The target is a DNA methyltransferase, possibly just one domain of it: MEPRFGRRSTAASSGKGTETAAAPAAPSATQRILALVARIPSGRVMTYGDIADALGLGSPRQVGRALAGTDLDIPWHRVVRSDGTMAEHVRDRQRQLLLNEGVGIVGERVDLEVHQWSDAMPNHRHDT

The starting binder is a nanobody, numbered sequentially along its chain: EVQLVESGGGLVQAGGSLRLSCVASGITISNDFMAWYRQPPGNERDWVATILRKSTSYADSVKGRFTVSRDNAKNTLYLQMNSLEPEDTATYYCWDMRADIWGQGTLVTVSS

Structure prediction before any mutation:
Amino acid sequence: MEPRFGRRSTAASSGKGTETAAAPAAPSATQRILALVARIPSGRVMTYGDIADALGLGSPRQVGRALAGTDLDIPWHRVVRSDGTMAEHVRDRQRQLLLNEGVGIVGERVDLEVHQWSDAMPNHRHDT
Amino acid sequence: EVQLVESGGGLVQAGGSLRLSCVASGITISNDFMAWYRQPPGNERDWVATILRKSTSYADSVKGRFTVSRDNAKNTLYLQMNSLEPEDTATYYCWDMRADIWGQGTLVTVSS
Repeated sequence: MEPRFGRRSTAASSGKGTETAAAPAAPSATQRILALVARIPSGRVMTYGDIADALGLGSPRQVGRALAGTDLDIPWHRVVRSDGTMAEHVRDRQRQLLLNEGVGIVGERVDLEVHQWSDAMPNHRHDT
Repeated sequence: EVQLVESGGGLVQAGGSLRLSCVASGITISNDFMAWYRQPPGNERDWVATILRKSTSYADSVKGRFTVSRDNAKNTLYLQMNSLEPEDTATYYCWDMRADIWGQGTLVTVSS
């Protein structure tokens, strides 16, 4: 939610731990979600839970909100539910985009055993 | 070895413009997911703008006034800031997602 609404000074500091270094804060959860989704290769998918787990988030709902709220041209269609199904309001469009990328869909479900992408497998043969 | 270095900050009067630069070394930033953040005095760091390849996204408070861009030949990310307001006073940081690194920040002060 924070990135959606511009900044208001509602984050009053709590005095829980005052010895935290003054290092720059990590990017917002929304920006980290969007950055990870942007890396999902064509022909692969992640689940909302996969993304939440990879980033240490408390809820997959944050992933859905970040994707719904962004103006970035990211491959939101490569994110599916844990059972391989797609959200009802975008299902036809998402299905079409995934099929165009060679993603196997049986009935209403993406074949996760074939297409699920793990961010734990970096592409280490590319020096970029 | 891998660094982002922001520059271009300074004192400017309200209504003025500044262009911030973020020069990368030790990595090539072409097409990277990168963002600008700012930290107003006494406040938490706020997201400003993001670029991924050629698409961009902006916080509502800066839309229409700020433009993020990238010059791949110079390995540099820019933030063009127009119609500056005192509320834009902050230290501005660039962030690169792939390297997960920040610059040191550059201070922008907008006087009324």

All structures and binding outcomes described here come from computation rather than measurement.

## Positions 33 and 98

What happens if we change the binder's Phe33 to Leu and Arg98 to Leu? Phe33, in CDR1, rests against the target's Leu34, Ala35 and Leu72, while Arg98, in CDR3, has no steady partner.

Predicted affinity falls, and the starting design remains the parent. The mutant cannot be placed reliably on the target. Leucine may cover this nonpolar patch less well than a ring.

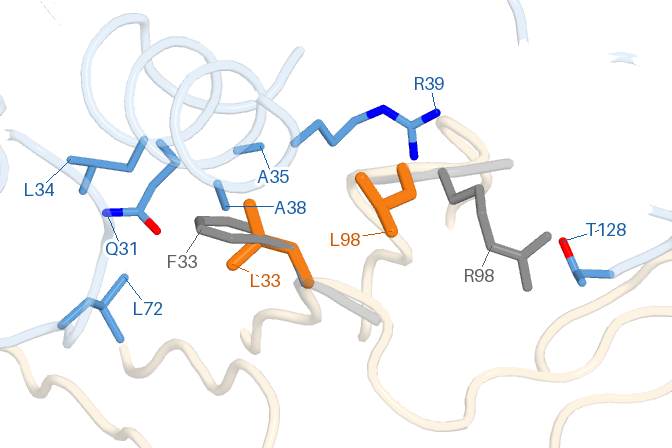
Phe33 to Leu and Arg98 to Leu on the parent's pose near target Leu34, Ala35 and Leu72, with old side chains gray, new ones orange and target residues blue. In every panel, a dashed line is a polar contact in that particular model; a bond that most other predictions lack is treated as absent in the text.

## Positions 33 and 50

Suppose Phe33 to Leu comes with Thr50 to Glu instead? Thr50, in CDR2, hydrogen-bonds to the target's Gln31 and touches its Leu72.

The pair is predicted to be strongly deleterious. No clear binding mode emerges, perhaps because a longer, charged side chain sits poorly beside that leucine.

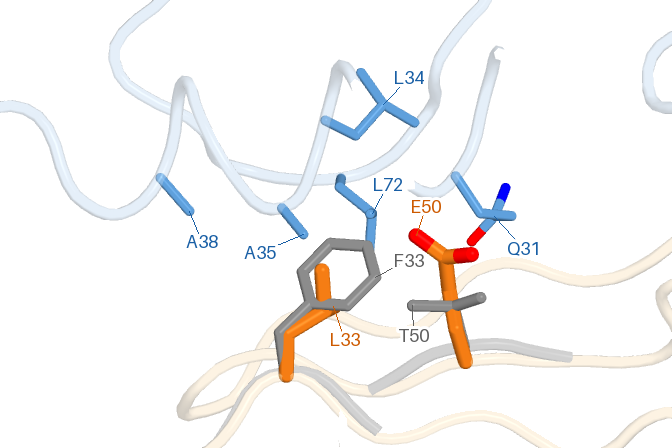
Phe33 to Leu and Thr50 to Glu, overlaid on the parent near target Gln31 and Leu72.

## Positions 33 and 55

How about a larger ring, Phe33 to Trp, together with Ser55 to Gln? Ser55, in CDR2, touches the target's Asp73 and hydrogen-bonds to its backbone.

This is computed to be highly unfavorable. The mutant's placement is uncertain, but both side chains grow, so crowding is plausible.

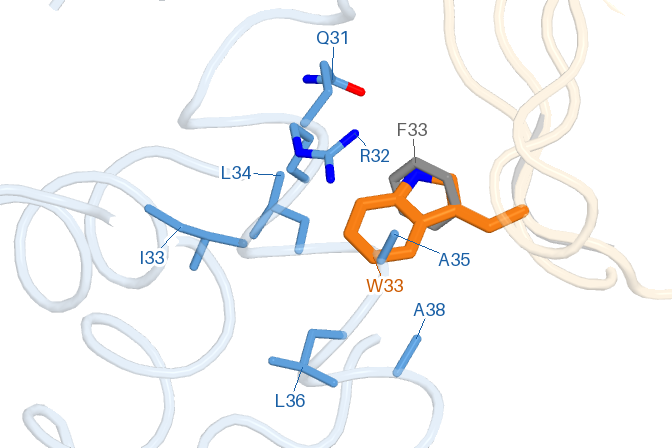
Phe33 to Trp, overlaid on the parent near target Gln31, Leu34 and Ala35.

## Positions 54 and 57

What do Lys54 to Arg and Ser57 to Asp do in CDR2? Lys54 has no lasting target contact, and Ser57 leans on the target's Leu72.

Predicted affinity rises sharply, and this mutant becomes the parent. The binder shifts, and Asp57 lies along the target's Thr70, Asp71 and Leu72, hydrogen-bonding to Thr70 and the Asp71 backbone. These bonds may outweigh the repulsion between the two aspartates. Arg54 still finds no steady partner, though we cannot exclude a contribution from it.

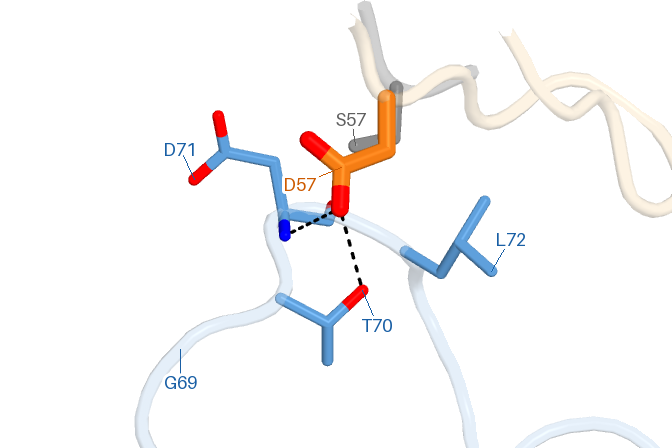
Ser57 to Asp beside target Thr70, Asp71 and Leu72.

## Positions 33 and 57

Can we change Phe33 to Asn and Asp57 to Leu? The first sits on the target's nonpolar patch, and the second bonds to its Thr70–Asp71 loop.

The combination is predicted to be very damaging, and no dependable complex results. Each edit seems to reverse the local chemistry, putting an amide against hydrocarbon and hydrocarbon against hydrogen-bonding groups.

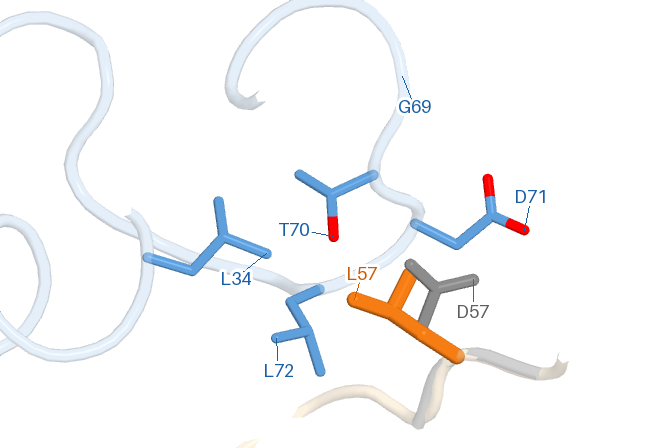
Asp57 to Leu, overlaid on the parent near target Thr70, Asp71 and Leu72.

## Positions 33 and 57 again

What if the same two contact residues change differently, Phe33 to Lys and Asp57 to Ile?

Predicted affinity falls steeply, with the binder's position left unresolved. Lysine probably brings charge to a greasy surface, and isoleucine's side chain cannot hydrogen-bond.

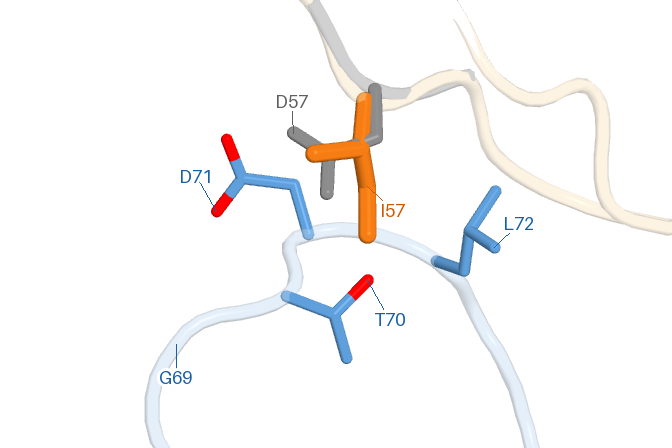
Asp57 to Ile, overlaid on the parent near target Thr70 and Asp71.

## Leucine at 33, serine at 57

Now take Phe33 to Leu with Asp57 to Ser. What follows from trading the ring on the patch and the carboxylate on the loop for smaller groups?

The mutant is computed to be much less favorable than the parent, and it has no convincing docked arrangement. Serine made none of aspartate's loop hydrogen bonds in the starting design, so their loss may add to any cost at 33.

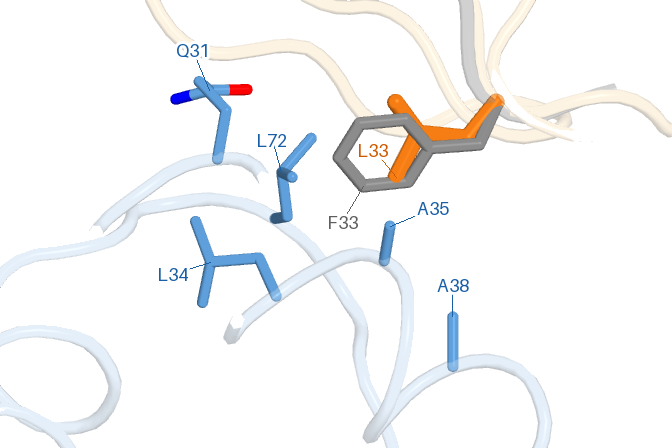
Phe33 to Leu, overlaid on the parent near target Leu34, Ala35 and Leu72.

## Positions 55 and 57

What about Ser55 to Met and Asp57 to Tyr? In this parent, Ser55 touches the target's Leu72 and Asp73 and bonds to the Asp73 backbone, while Asp57 holds the preceding stretch of loop.

The edits are predicted to be severely deleterious. Without a trustworthy structure, we can only suspect that bulky replacements disrupt a close, polar fit.

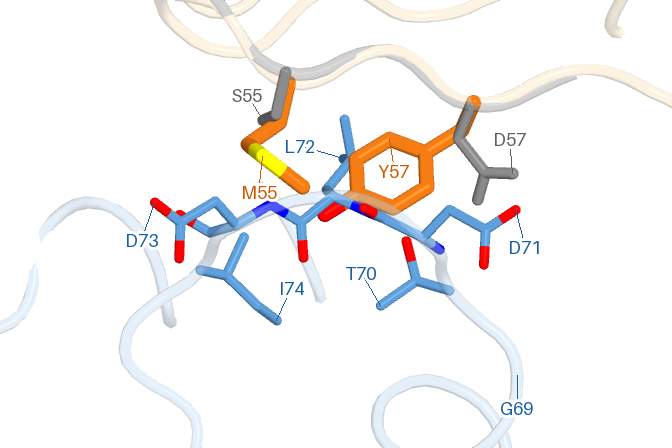
Ser55 to Met and Asp57 to Tyr, overlaid on the parent along target Thr70 to Asp73.

## Positions 33 and 97

Where does Phe33 to Leu lead when paired with Met97 to Ile? Met97, in CDR3, lies against the target's helix at Ala35 and Arg39, next to the patch under Phe33.

Predicted affinity drops a long way, and the modelled placement is unreliable. Shortening both side chains may loosen their fit against the helix.

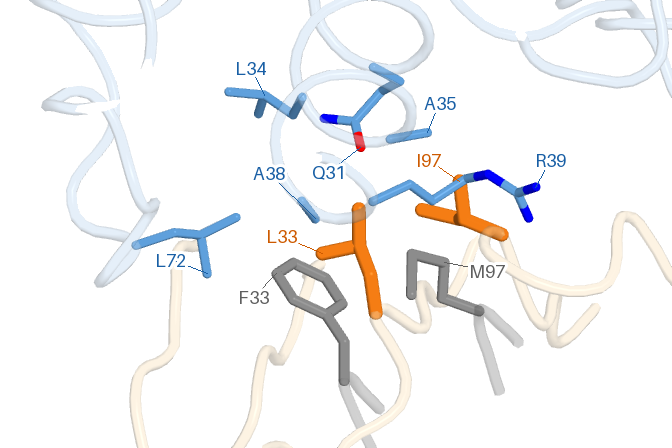
Phe33 to Leu and Met97 to Ile near target Leu34, Ala35 and Arg39.

## Positions 97 and 99

And if CDR3 takes Met97 to Asp and Ala99 to His? Met97 touches the target's Ala35 and Arg39, whereas Ala99 makes no consistent contact.

This is predicted to be highly beneficial, and both edits pass into the new parent. Asp97 stays against Ala35 and forms a salt bridge with Arg39. The binder also shifts, and its Lys63 regains a salt bridge to the target's Asp71 that the starting design had. Charge pairing is the likely explanation, although His99, which has no steady contact, is not tested separately.

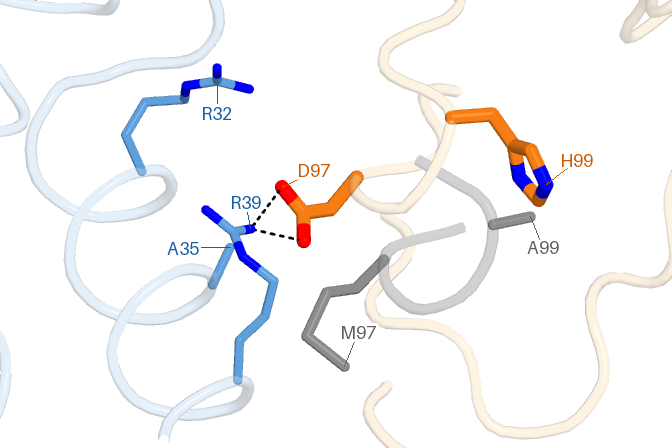
Met97 to Asp and Ala99 to His near target Ala35 and Arg39.

## Positions 33 and 53

How does this parent respond to Phe33 to Leu and Arg53 to Lys? Phe33 still spans its patch, and Arg53, in CDR2, hydrogen-bonds to the backbone of the target's Asp73.

The change is computed to be unfavorable. In a shifted complex, Leu33 keeps the target's Leu34 and Ala35 but misses Leu72, and Lys53 loses the backbone bond. The binder's Leu52 picks up the target's Ile74, apparently too little to compensate.

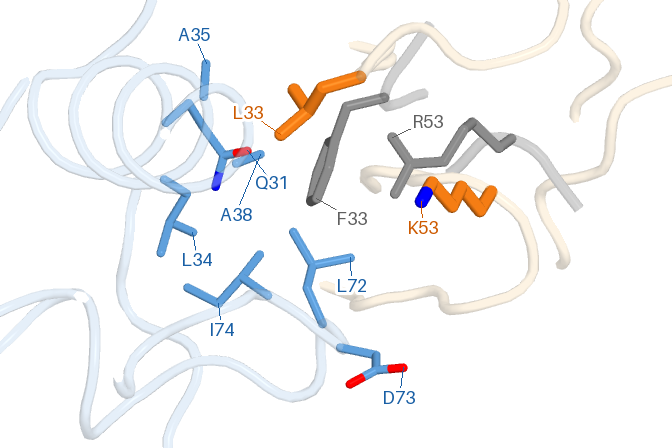
Phe33 to Leu and Arg53 to Lys near target Leu34, Leu72 and Asp73.

## Isoleucine at 33, glutamate at 97

What should we expect from Phe33 to Ile, on the nonpolar patch, and Asp97 to Glu, which lengthens the partner of the target's Arg39?

Predicted affinity falls heavily. Glu97 keeps the salt bridge, but Ile33 reaches only the target's Ala35. The binder moves, losing its Trp47 hydrogen bond to target Gln31, its Leu52 contact with Ala38 and its Lys63 bridge to Asp71. Preserving one charge pair seems insufficient when the surrounding fit slips.

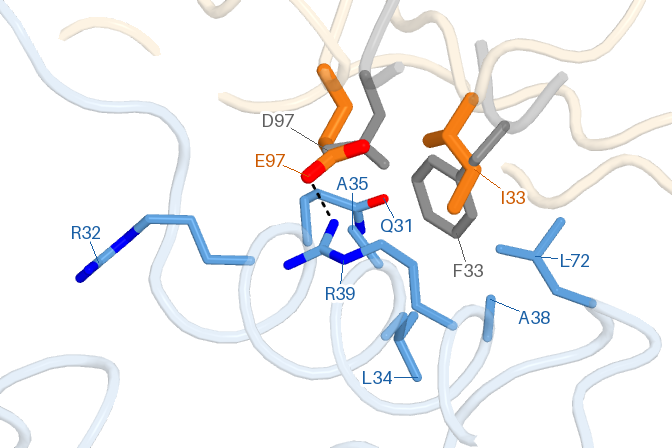
Phe33 to Ile and Asp97 to Glu near target Ala35 and Arg39.

## Positions 55 and 97

What comes of adding positive charge through Ser55 to Lys and Asp97 to Arg? The old residues bond to the target's Asp73 backbone and Arg39, respectively.

The result is predicted to be badly damaging, and no well-defined complex appears. Arg97 would presumably face a like charge where aspartate had an opposite one.

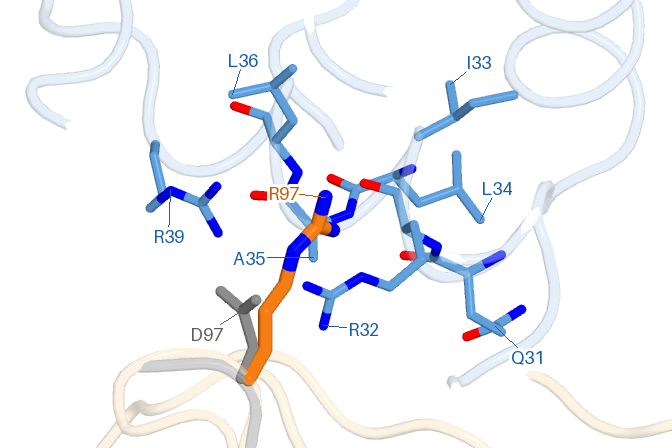
Asp97 to Arg, overlaid on the parent near target Ala35 and Arg39.

## Positions 52 and 55

How does Ser55 to Lys fare alongside Leu52 to Ile? Leu52, in CDR2, touches the target's Ala38, and Ser55 sits against its Leu72 and Asp73.

Together they are computed to be very unfavorable. Ile52 contacts Leu72 instead of Ala38, and Lys55 touches Asp73 with neither a backbone bond nor a salt bridge. As the binder shifts, its Asp57 loses the Asp71 backbone bond and its close fit to the loop, suggesting that these CDR2 contacts depend on one another.

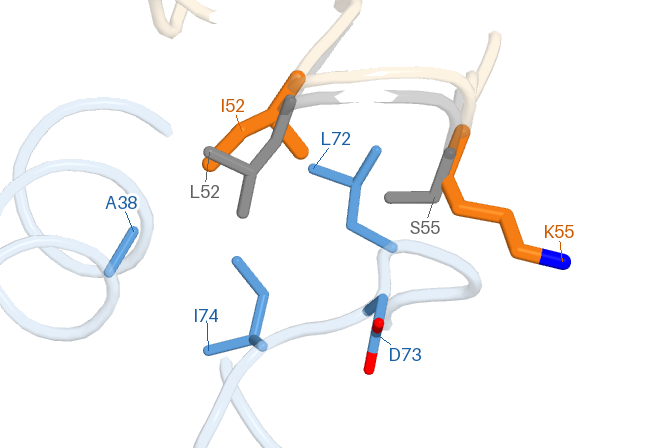
Leu52 to Ile and Ser55 to Lys near target Ala38, Leu72 and Asp73.

## Positions 50 and 52

What if we redistribute polarity with Thr50 to Val and Leu52 to Gln? Thr50 bonds to the target's Gln31 and touches Leu72, while Leu52 meets its Ala38.

Predicted affinity falls substantially. Val50 keeps Leu72 but has no hydroxyl for Gln31, and Gln52 touches Ala38 and Ile74. Hydrogen bonds also vanish from the binder's Tyr37, Trp47 and Asp57 to the target's Ser28, Gln31 and Thr70, respectively. The threonine may support a wider polar network, though the glutamine could share the blame.

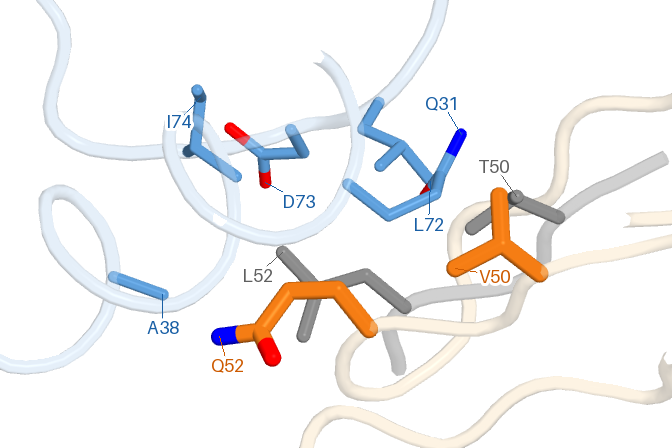
Thr50 to Val and Leu52 to Gln near target Gln31, Ala38 and Ile74.

## Glutamine at 55, tryptophan at 97

Consider Ser55 to Gln and Asp97 to Trp. How do larger, neutral residues do in place of the partners of the target's Asp73 and Arg39?

They are predicted to be markedly deleterious, and where the binder sits is unclear. Tryptophan cannot form the salt bridge, and glutamine may be too long for serine's place.

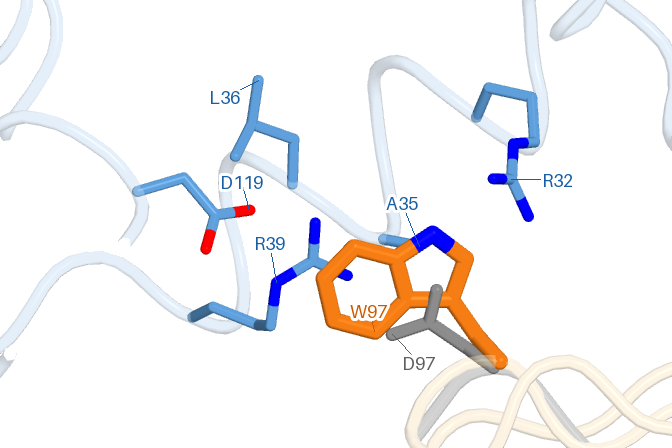
Asp97 to Trp, overlaid on the parent near target Ala35 and Arg39.

## Isoleucine at 33, methionine at 55

What of Phe33 to Ile and Ser55 to Met, at two positions that both touch the target's Leu72?

Predicted affinity is far lower, and no credible arrangement is found. Losing both the ring and the hydroxyl probably weakens the hold on either side of that leucine.

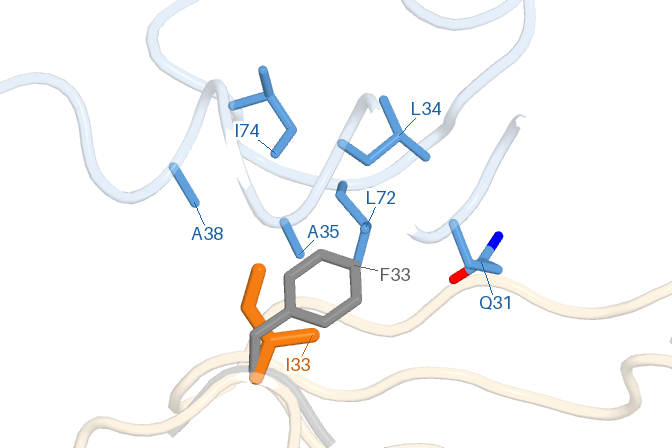
Phe33 to Ile, overlaid on the parent near target Leu34, Ala35 and Leu72.

## Positions 57 and 97

What happens with Asp57 to Met and Asp97 to Tyr? These aspartates engage the target's Thr70–Asp71 loop and Arg39.

The mutant is computed to be strongly unfavorable. The binder shifts, and Met57 touches the target's Thr70 and Leu72 without hydrogen bonds. Tyr97 meets its Ala35, Leu36, Arg39 and His124, bonding to the last through backbone, and the binder's Phe33 gains target Gln31. The added contact apparently cannot replace the salt bridge and loop bonds.

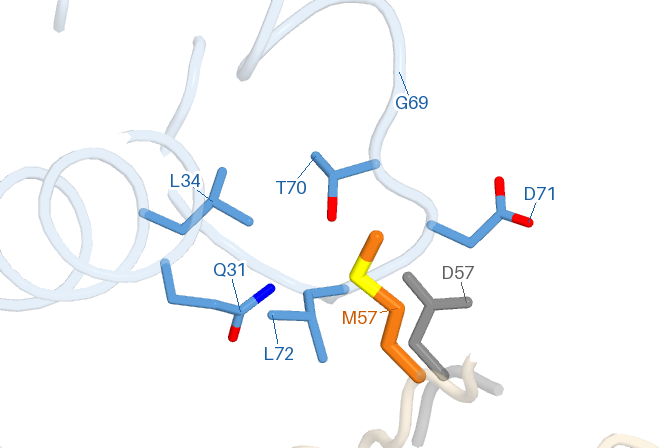
Asp57 to Met near target Thr70, Asp71 and Leu72.

## What this target wants

The best design carries Lys54 to Arg, Ser57 to Asp, Met97 to Asp and Ala99 to His. It has a confidently modelled interface and is predicted to bind far better than the start: EVQLVESGGGLVQAGGSLRLSCVASGITISNDFMAWYRQPPGNERDWVATILRRSTDYADSVKGRFTVSRDNAKNTLYLQMNSLEPEDTATYYCWDDRHDIWGQGTLVTVSS

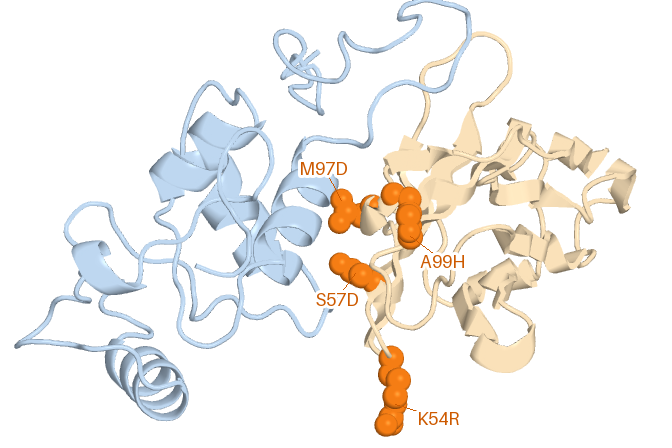
The final complex, with the target pale blue, the binder pale orange and the changed side chains as orange spheres.

Because edits always come in pairs, each position's preference is an inference. The predictions favor phenylalanine at binder position 33, spanning the target's Leu34, Ala35 and Leu72, and leucine at 52 against its Ala38. Around these they favor compact polar side chains: Thr50 for the target's Gln31, Ser55 for its Asp73 backbone, Asp57 for its Thr70–Asp71 loop and Asp97 for its Arg39. The binder's Arg53 adds a bond to the Asp73 backbone.

The binder's unedited Tyr37, Arg45, Trp95 and Trp102 cover the target's Pro24–Ser28 stretch, while Trp47 and Lys63 engage target Gln31 and Asp71. The predictions argue against replacing Phe33, putting bulk at 55 or 57, removing the hydroxyl at 50, or facing the target's Arg39 with a positive or aromatic side chain.